# Shaping a nanobody against a DUF1874 domain-containing protein

A site made largely of loops poses an awkward chemical problem. Charged side chains, exposed backbone and nonpolar patches lie side by side, and a binder has to compensate for the water it strips from each polar group. The target here, a DUF1874 domain-containing protein, presents such a surface.

Target sequence: MRYILNSAVITSPGTYRYRLLSVEEAKDWLDRGGFYSTIGYEETADAFERVFGVRPEVRRELIKMNPGDEALVFRLTKRLGDVSKKGHIGMEEVLANLEIGLLERIE

Starting nanobody (VHH): EVQLVESGGGLVQPGRSLTLSCAASGFTVSKALMGWYRQAPGKQRELVAAIFDKSIQYADSVKGRFTISRDNAKNSIYLQMNSLRPEDTALYYCAAEVDEFSTTYWGQGTQVTVSS

Predicted complex (target, then binder):
Amino acid sequence: MRYILNSAVITSPGTYRYRLLSVEEAKDWLDRGGFYSTIGYEETADAFERVFGVRPEVRRELIKMNPGDEALVFRLTKRLGDVSKKGHIGMEEVLANLEIGLLERIE
Amino acid sequence: EVQLVESGGGLVQPGRSLTLSCAASGFTVSKALMGWYRQAPGKQRELVAAIFDKSIQYADSVKGRFTISRDNAKNSIYLQMNSLRPEDTALYYCAAEVDEFSTTYWGQGTQVTVSS
């Protein structure tokens, strides 16, 4: 299963690998398609749309990753200004406060 | 100010039941990721149960015996613990993640001791 998460929250024991991605690496991962979003916050979805040009579905859903599952983790490191209203914050501010990673469950 | 206050712990015999309560203030429990964790002496803190919106998860060791629930009117969560075992002995914590920035708030914990 391929997920999009807003944080690297691990709800089941196991062996996981986590590494940071560039925006370009994340775009390559997203272009393979077939992902399920459990981003739980509208502000995170707004930032995701700003960076990648598509809006992920907002789902407040807890998941358990099985061995072989992957997740793109799109994590804001602080509260941004209003990215969805008049007076948009700039891309530079979004990127400066963003961590993108790949979480893989190995076993 | 975010506060979490646990209650309901105690000493019980194996096979009995307890209900833990966690009263929250400073945020709305229905909008937060809420959970129960436990820590036995000399062990790492582990997730017992979590609730986020309509999604619920349990640790495998408690599935079928423990039930997490939420009462939005009282801004509280509960843990119903049935068929208690000595290995359930631990300090039980209520925890909340109130926003996407992964700040976790913790209560002070309530002790559950299961002993004959």

All structures and outcomes below are computed predictions, and none comes from an assay. Residues are numbered sequentially along each chain, without an antibody numbering scheme. Each candidate carries an edit to the nanobody and is compared with the reference, the best design so far. The starting design has no reliably modelled position on the target.

## The three CDR loops

L33T, in CDR1, is disfavored by the calculation. Threonine is smaller and more polar than leucine, but neither design is placed well enough for contacts to explain the loss.

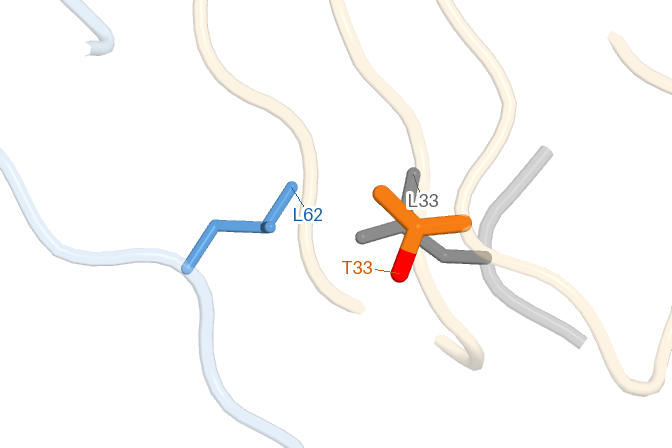
L33T near target L62, with the old side chain in gray, the new one in orange and target residues in blue. Only one of the repeated predictions is pictured each time, with dashes for its possible hydrogen bonds; only those that persist from model to model count as bonds in the text.

Q57K, in CDR2, gives a predicted loss. A neutral amide becomes a positively charged amine, and the binding mode stays too uncertain to say what that charge meets.

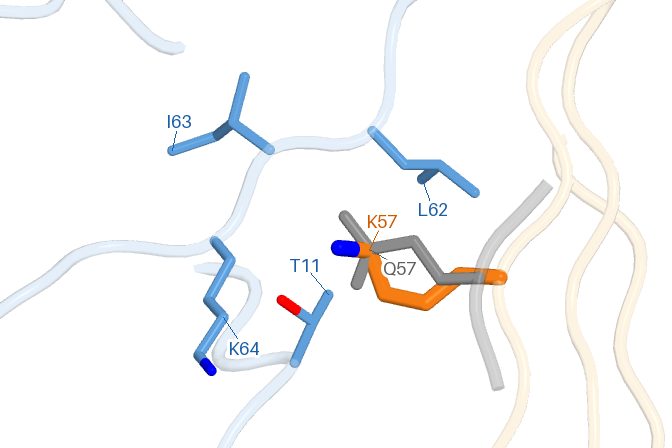
Q57K with target T11, L62, I63 and K64.

F52I, also in CDR2, leaves the prediction about level. Trading the aromatic ring for a branched aliphatic side chain does not settle the nanobody's position.

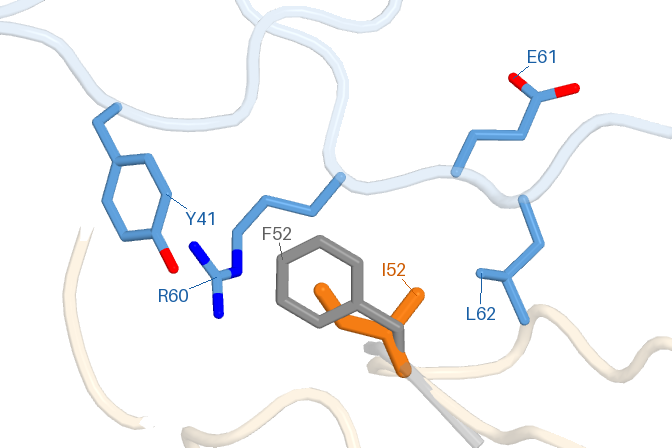
F52I with target Y41, R60, E61 and L62.

F52L makes no appreciable difference either. The complex remains ill defined, and in this background the calculation hardly distinguishes phenylalanine, isoleucine and leucine.

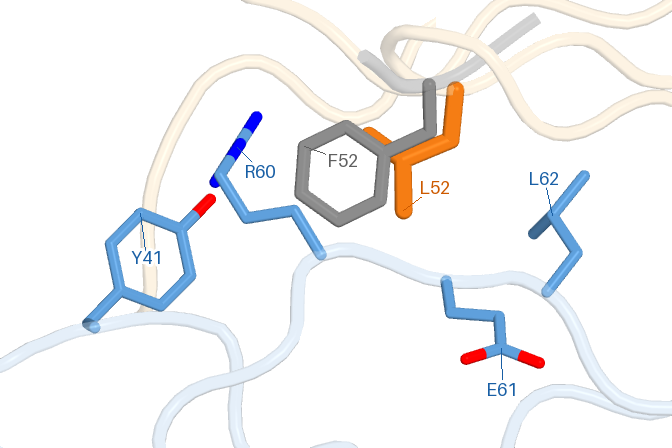
F52L with target Y41, R60, E61 and L62.

With E100V, in CDR3, the result is a predicted loss. Valine replaces a flexible acid with a short nonpolar group, but there are no dependable contacts to show why that matters.

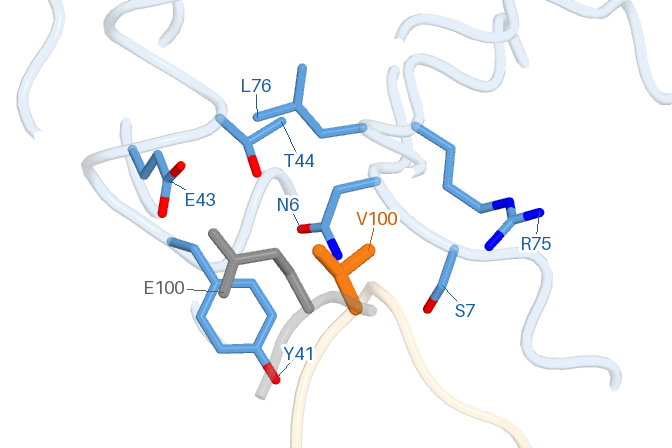
E100V among target residues including Y41, E43, R75 and L76.

The calculation disfavors S55I, in CDR2. Losing serine's hydroxyl or adding hydrophobic bulk could be responsible, though the uncertain placement leaves both as guesses.

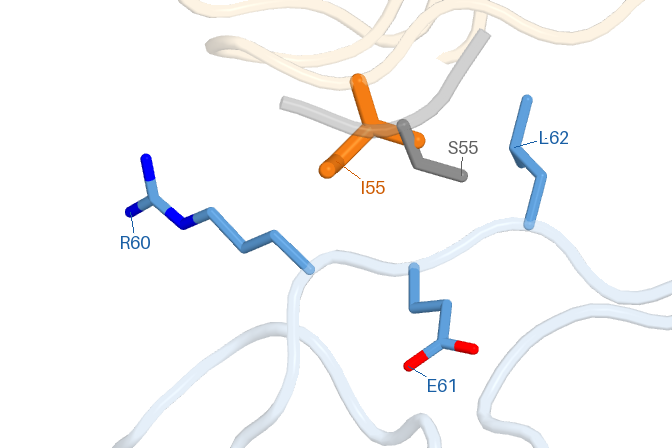
S55I with target R60, E61 and L62.

K31L, in CDR1, is essentially neutral. Removing this positive charge yields no clear binding mode, and the starting design is still the reference.

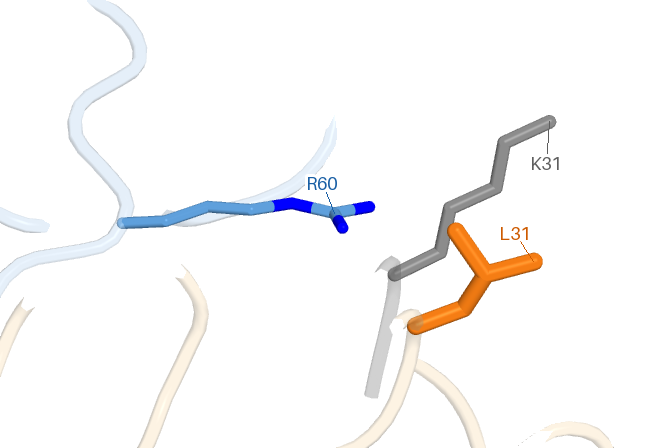
K31L with target R60.

## CDR3 and the base of CDR2

F101K, in CDR3, brings a large predicted gain and is carried forward. The nanobody now adopts a well-defined pose, with its K101 lying against target K78 and R79. All three side chains are basic, so attraction between them is no explanation. Lysine may suit this polar spot because its methylene chain can pack while its amine stays in water, although phenylalanine has no trustworthy contacts for comparison.

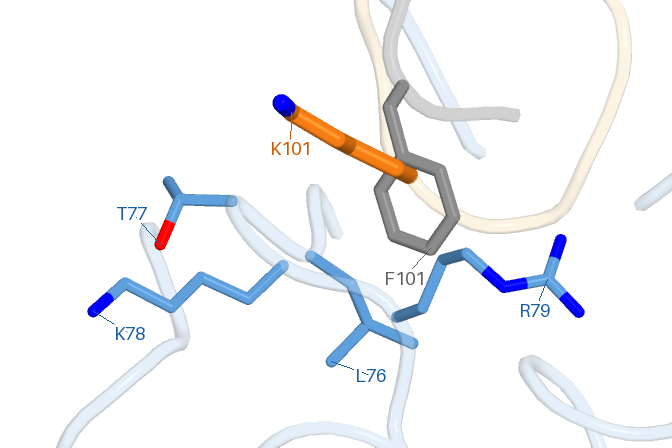
F101K with target L76, T77, K78 and R79.

D99E, nearby in CDR3, is strongly disfavored by the calculation. In the reference, D99 rests against target R79 and forms a salt bridge with it. Glutamate keeps the charge and adds only a methylene, yet the defined pose is lost. This suggests that the position depends on reach and geometry, which charge alone cannot supply.

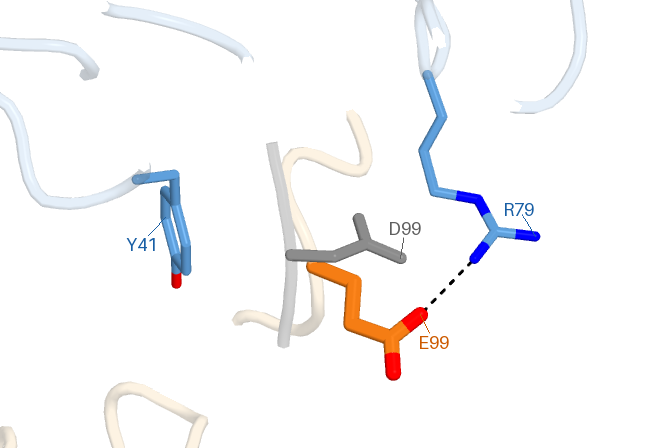
D99E with target Y41 and R79.

A50W, at the base of CDR2, produces a large predicted loss. The alanine only grazes target L62, and with tryptophan the nanobody can no longer be placed reliably. A light contact need not mean an empty cavity, and there is probably too little room for an indole ring.

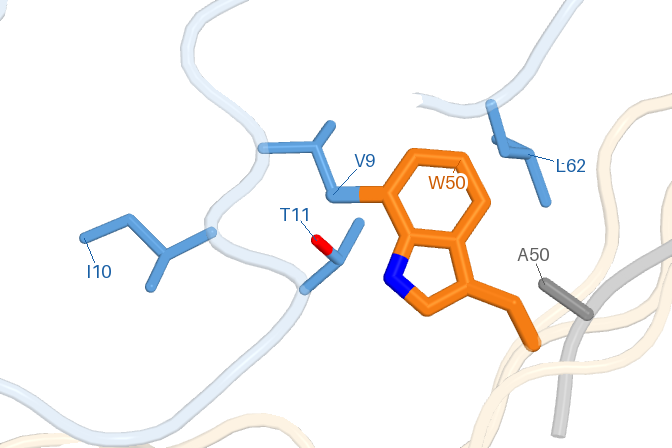
A50W with target V9, I10, T11 and L62.

The calculation heavily disfavors E100R, in CDR3. The reference glutamate fits against target Y41, E43, L76 and R79 and hydrogen-bonds to the backbone of target L80. Its closeness to the acidic E43 looks like a flaw, but reversing the charge leaves no credible pose. Arginine is bulkier, cannot accept that hydrogen bond and may repel target R79, costs that plausibly outweigh any attraction to E43.

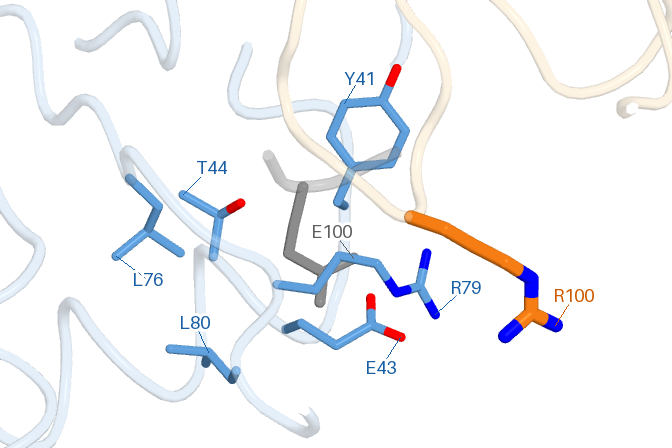
E100R laid onto the earlier design's pose, with target Y41, E43, L76, R79 and L80.

## CDR2 and the target's R60–L62 stretch

F52W is favored by the calculation and joins F101K in the reference. Phenylalanine contacts target G40, Y41, R60 and L62, and tryptophan keeps these while also reaching E61. The broader ring probably covers this loop surface more fully. Isoleucine and leucine offer no such extra area, although their neutral results come from a background without a defined pose.

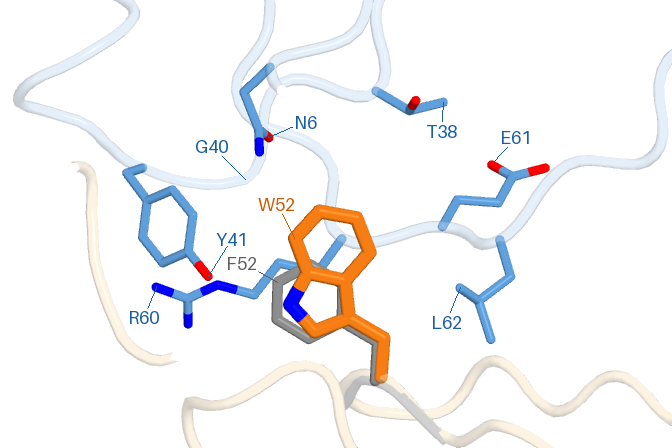
F52W among target residues including G40, Y41, R60, E61 and L62.

S55N yields a predicted gain and is also kept. Serine touches target E61 and L62 and hydrogen-bonds to the L62 backbone, whereas asparagine bonds to the backbone of target R60 instead. A role in recognizing backbone would also fit the earlier loss with isoleucine, whose side chain cannot form hydrogen bonds.

The interface shifts elsewhere too. Nanobody framework residues Q44 and E46 come to rest against target P13, and Q44 bonds to the backbone of target G14. Meanwhile, the nanobody gives up the packing of W52 against target L62, the packing of D53 against target R60 and the hydrogen bond from E97 to target S7. The gain may therefore reflect an overall reseating as much as the new amide.

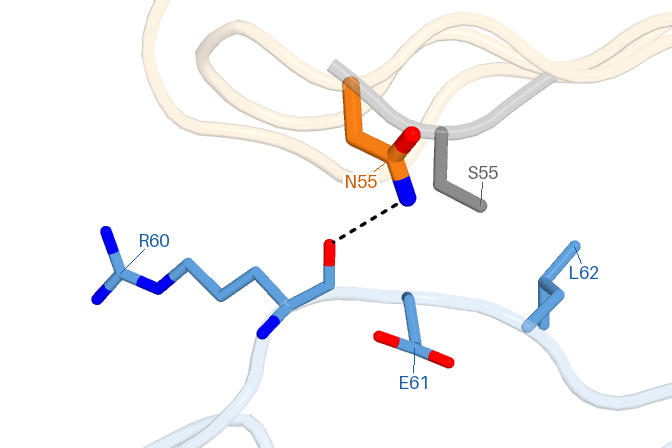
S55N with target R60, E61 and L62.

## CDR3 around target Y41 and R75

E100A leads to a predicted loss. Alanine still touches target Y41 and E43 and removes the close pairing of negative charges. However, it no longer reaches target L76, R79 or the L80 backbone, and nanobody K101 loses contact with target K78. Taken with valine and arginine, this suggests that glutamate's length and hydrogen bonding are worth more than any repulsion it brings.

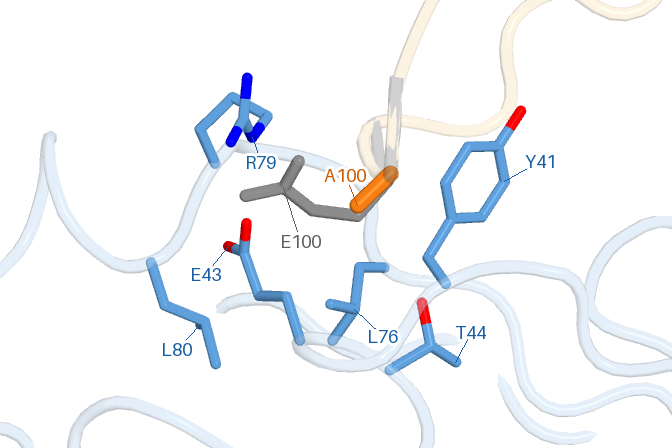
E100A with target Y41, E43, L76, R79 and L80.

T103D leaves the prediction about unchanged and is not retained. Threonine merely brushes target R75, while aspartate forms a salt bridge with it. The cost of drawing charged groups out of water may cancel their attraction, so a new ion pair is not automatically a gain.

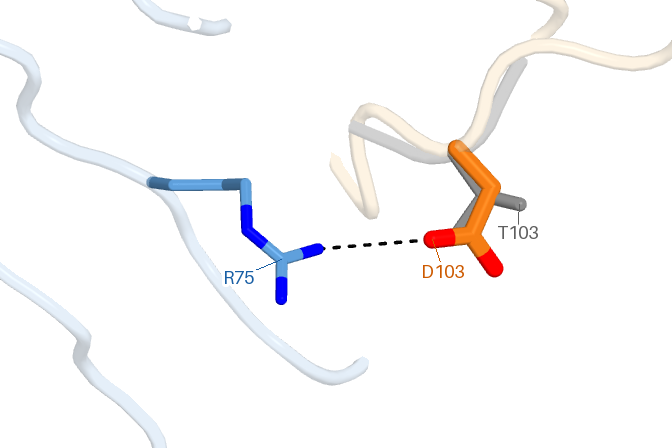
T103D with target R75.

For E97D, the predicted loss is large. Glutamate hydrogen-bonds to target N6 and Y41 and lies against Y41, but the shorter aspartate bonds only to Y41, through its own backbone. The damage extends to CDR2, where W52 parts from target G40 and Y41 and N55 loses its bond to target R60. Glutamate's reach appears to help hold both nanobody loops in place.

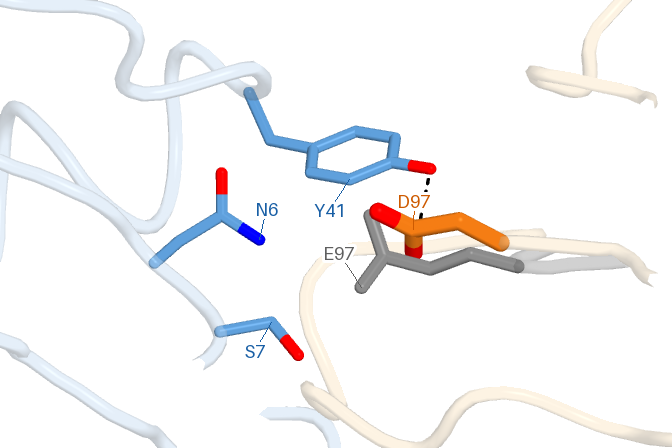
E97D with target N6, S7 and Y41.

## The interface as a whole

The best design carries F52W/S55N/F101K and shows a large predicted gain over the start, with a confidently modelled interface.

Final sequence: EVQLVESGGGLVQPGRSLTLSCAASGFTVSKALMGWYRQAPGKQRELVAAIWDKNIQYADSVKGRFTISRDNAKNSIYLQMNSLRPEDTALYYCAAEVDEKSTTYWGQGTQVTVSS

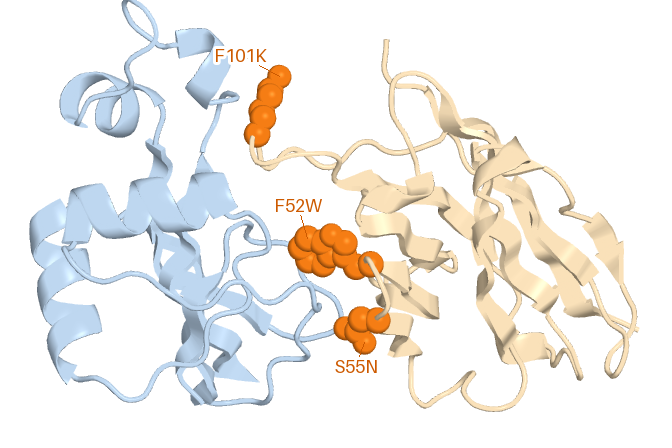
The whole final complex, with the target in pale blue, the nanobody in pale orange and side chains that differ from the start as orange spheres.

The predictions favor a polar CDR3 with closely matched side-chain lengths. That means glutamate at 97 for target N6 and Y41, aspartate at 99 for target R79, glutamate at 100 for the target's L80 backbone, and lysine at 101, which now lies along target T77 and K78. Nanobody S102, untested by edits, adds hydrogen bonds to target N6, R75 and L76.

In CDR2, they favor a small residue at 50, a broad aromatic at 52 and a hydrogen-bonding amide at 55. Around these, nanobody L33, L47 and Q57 cover target L62, while nanobody D53 and D60 form salt bridges with target R60 and K64, respectively. The framework also meets target T11, P13 and G14.

The calculations argue against swapping aspartate and glutamate at 97 or 99, removing the acid at 100, and adding hydrophobic bulk at 50 or 55. L33T and Q57K are also disfavored, though tested only in the starting background. Predicted binding here seems to depend more on reach, packing and backbone hydrogen bonds than on simply pairing opposite charges.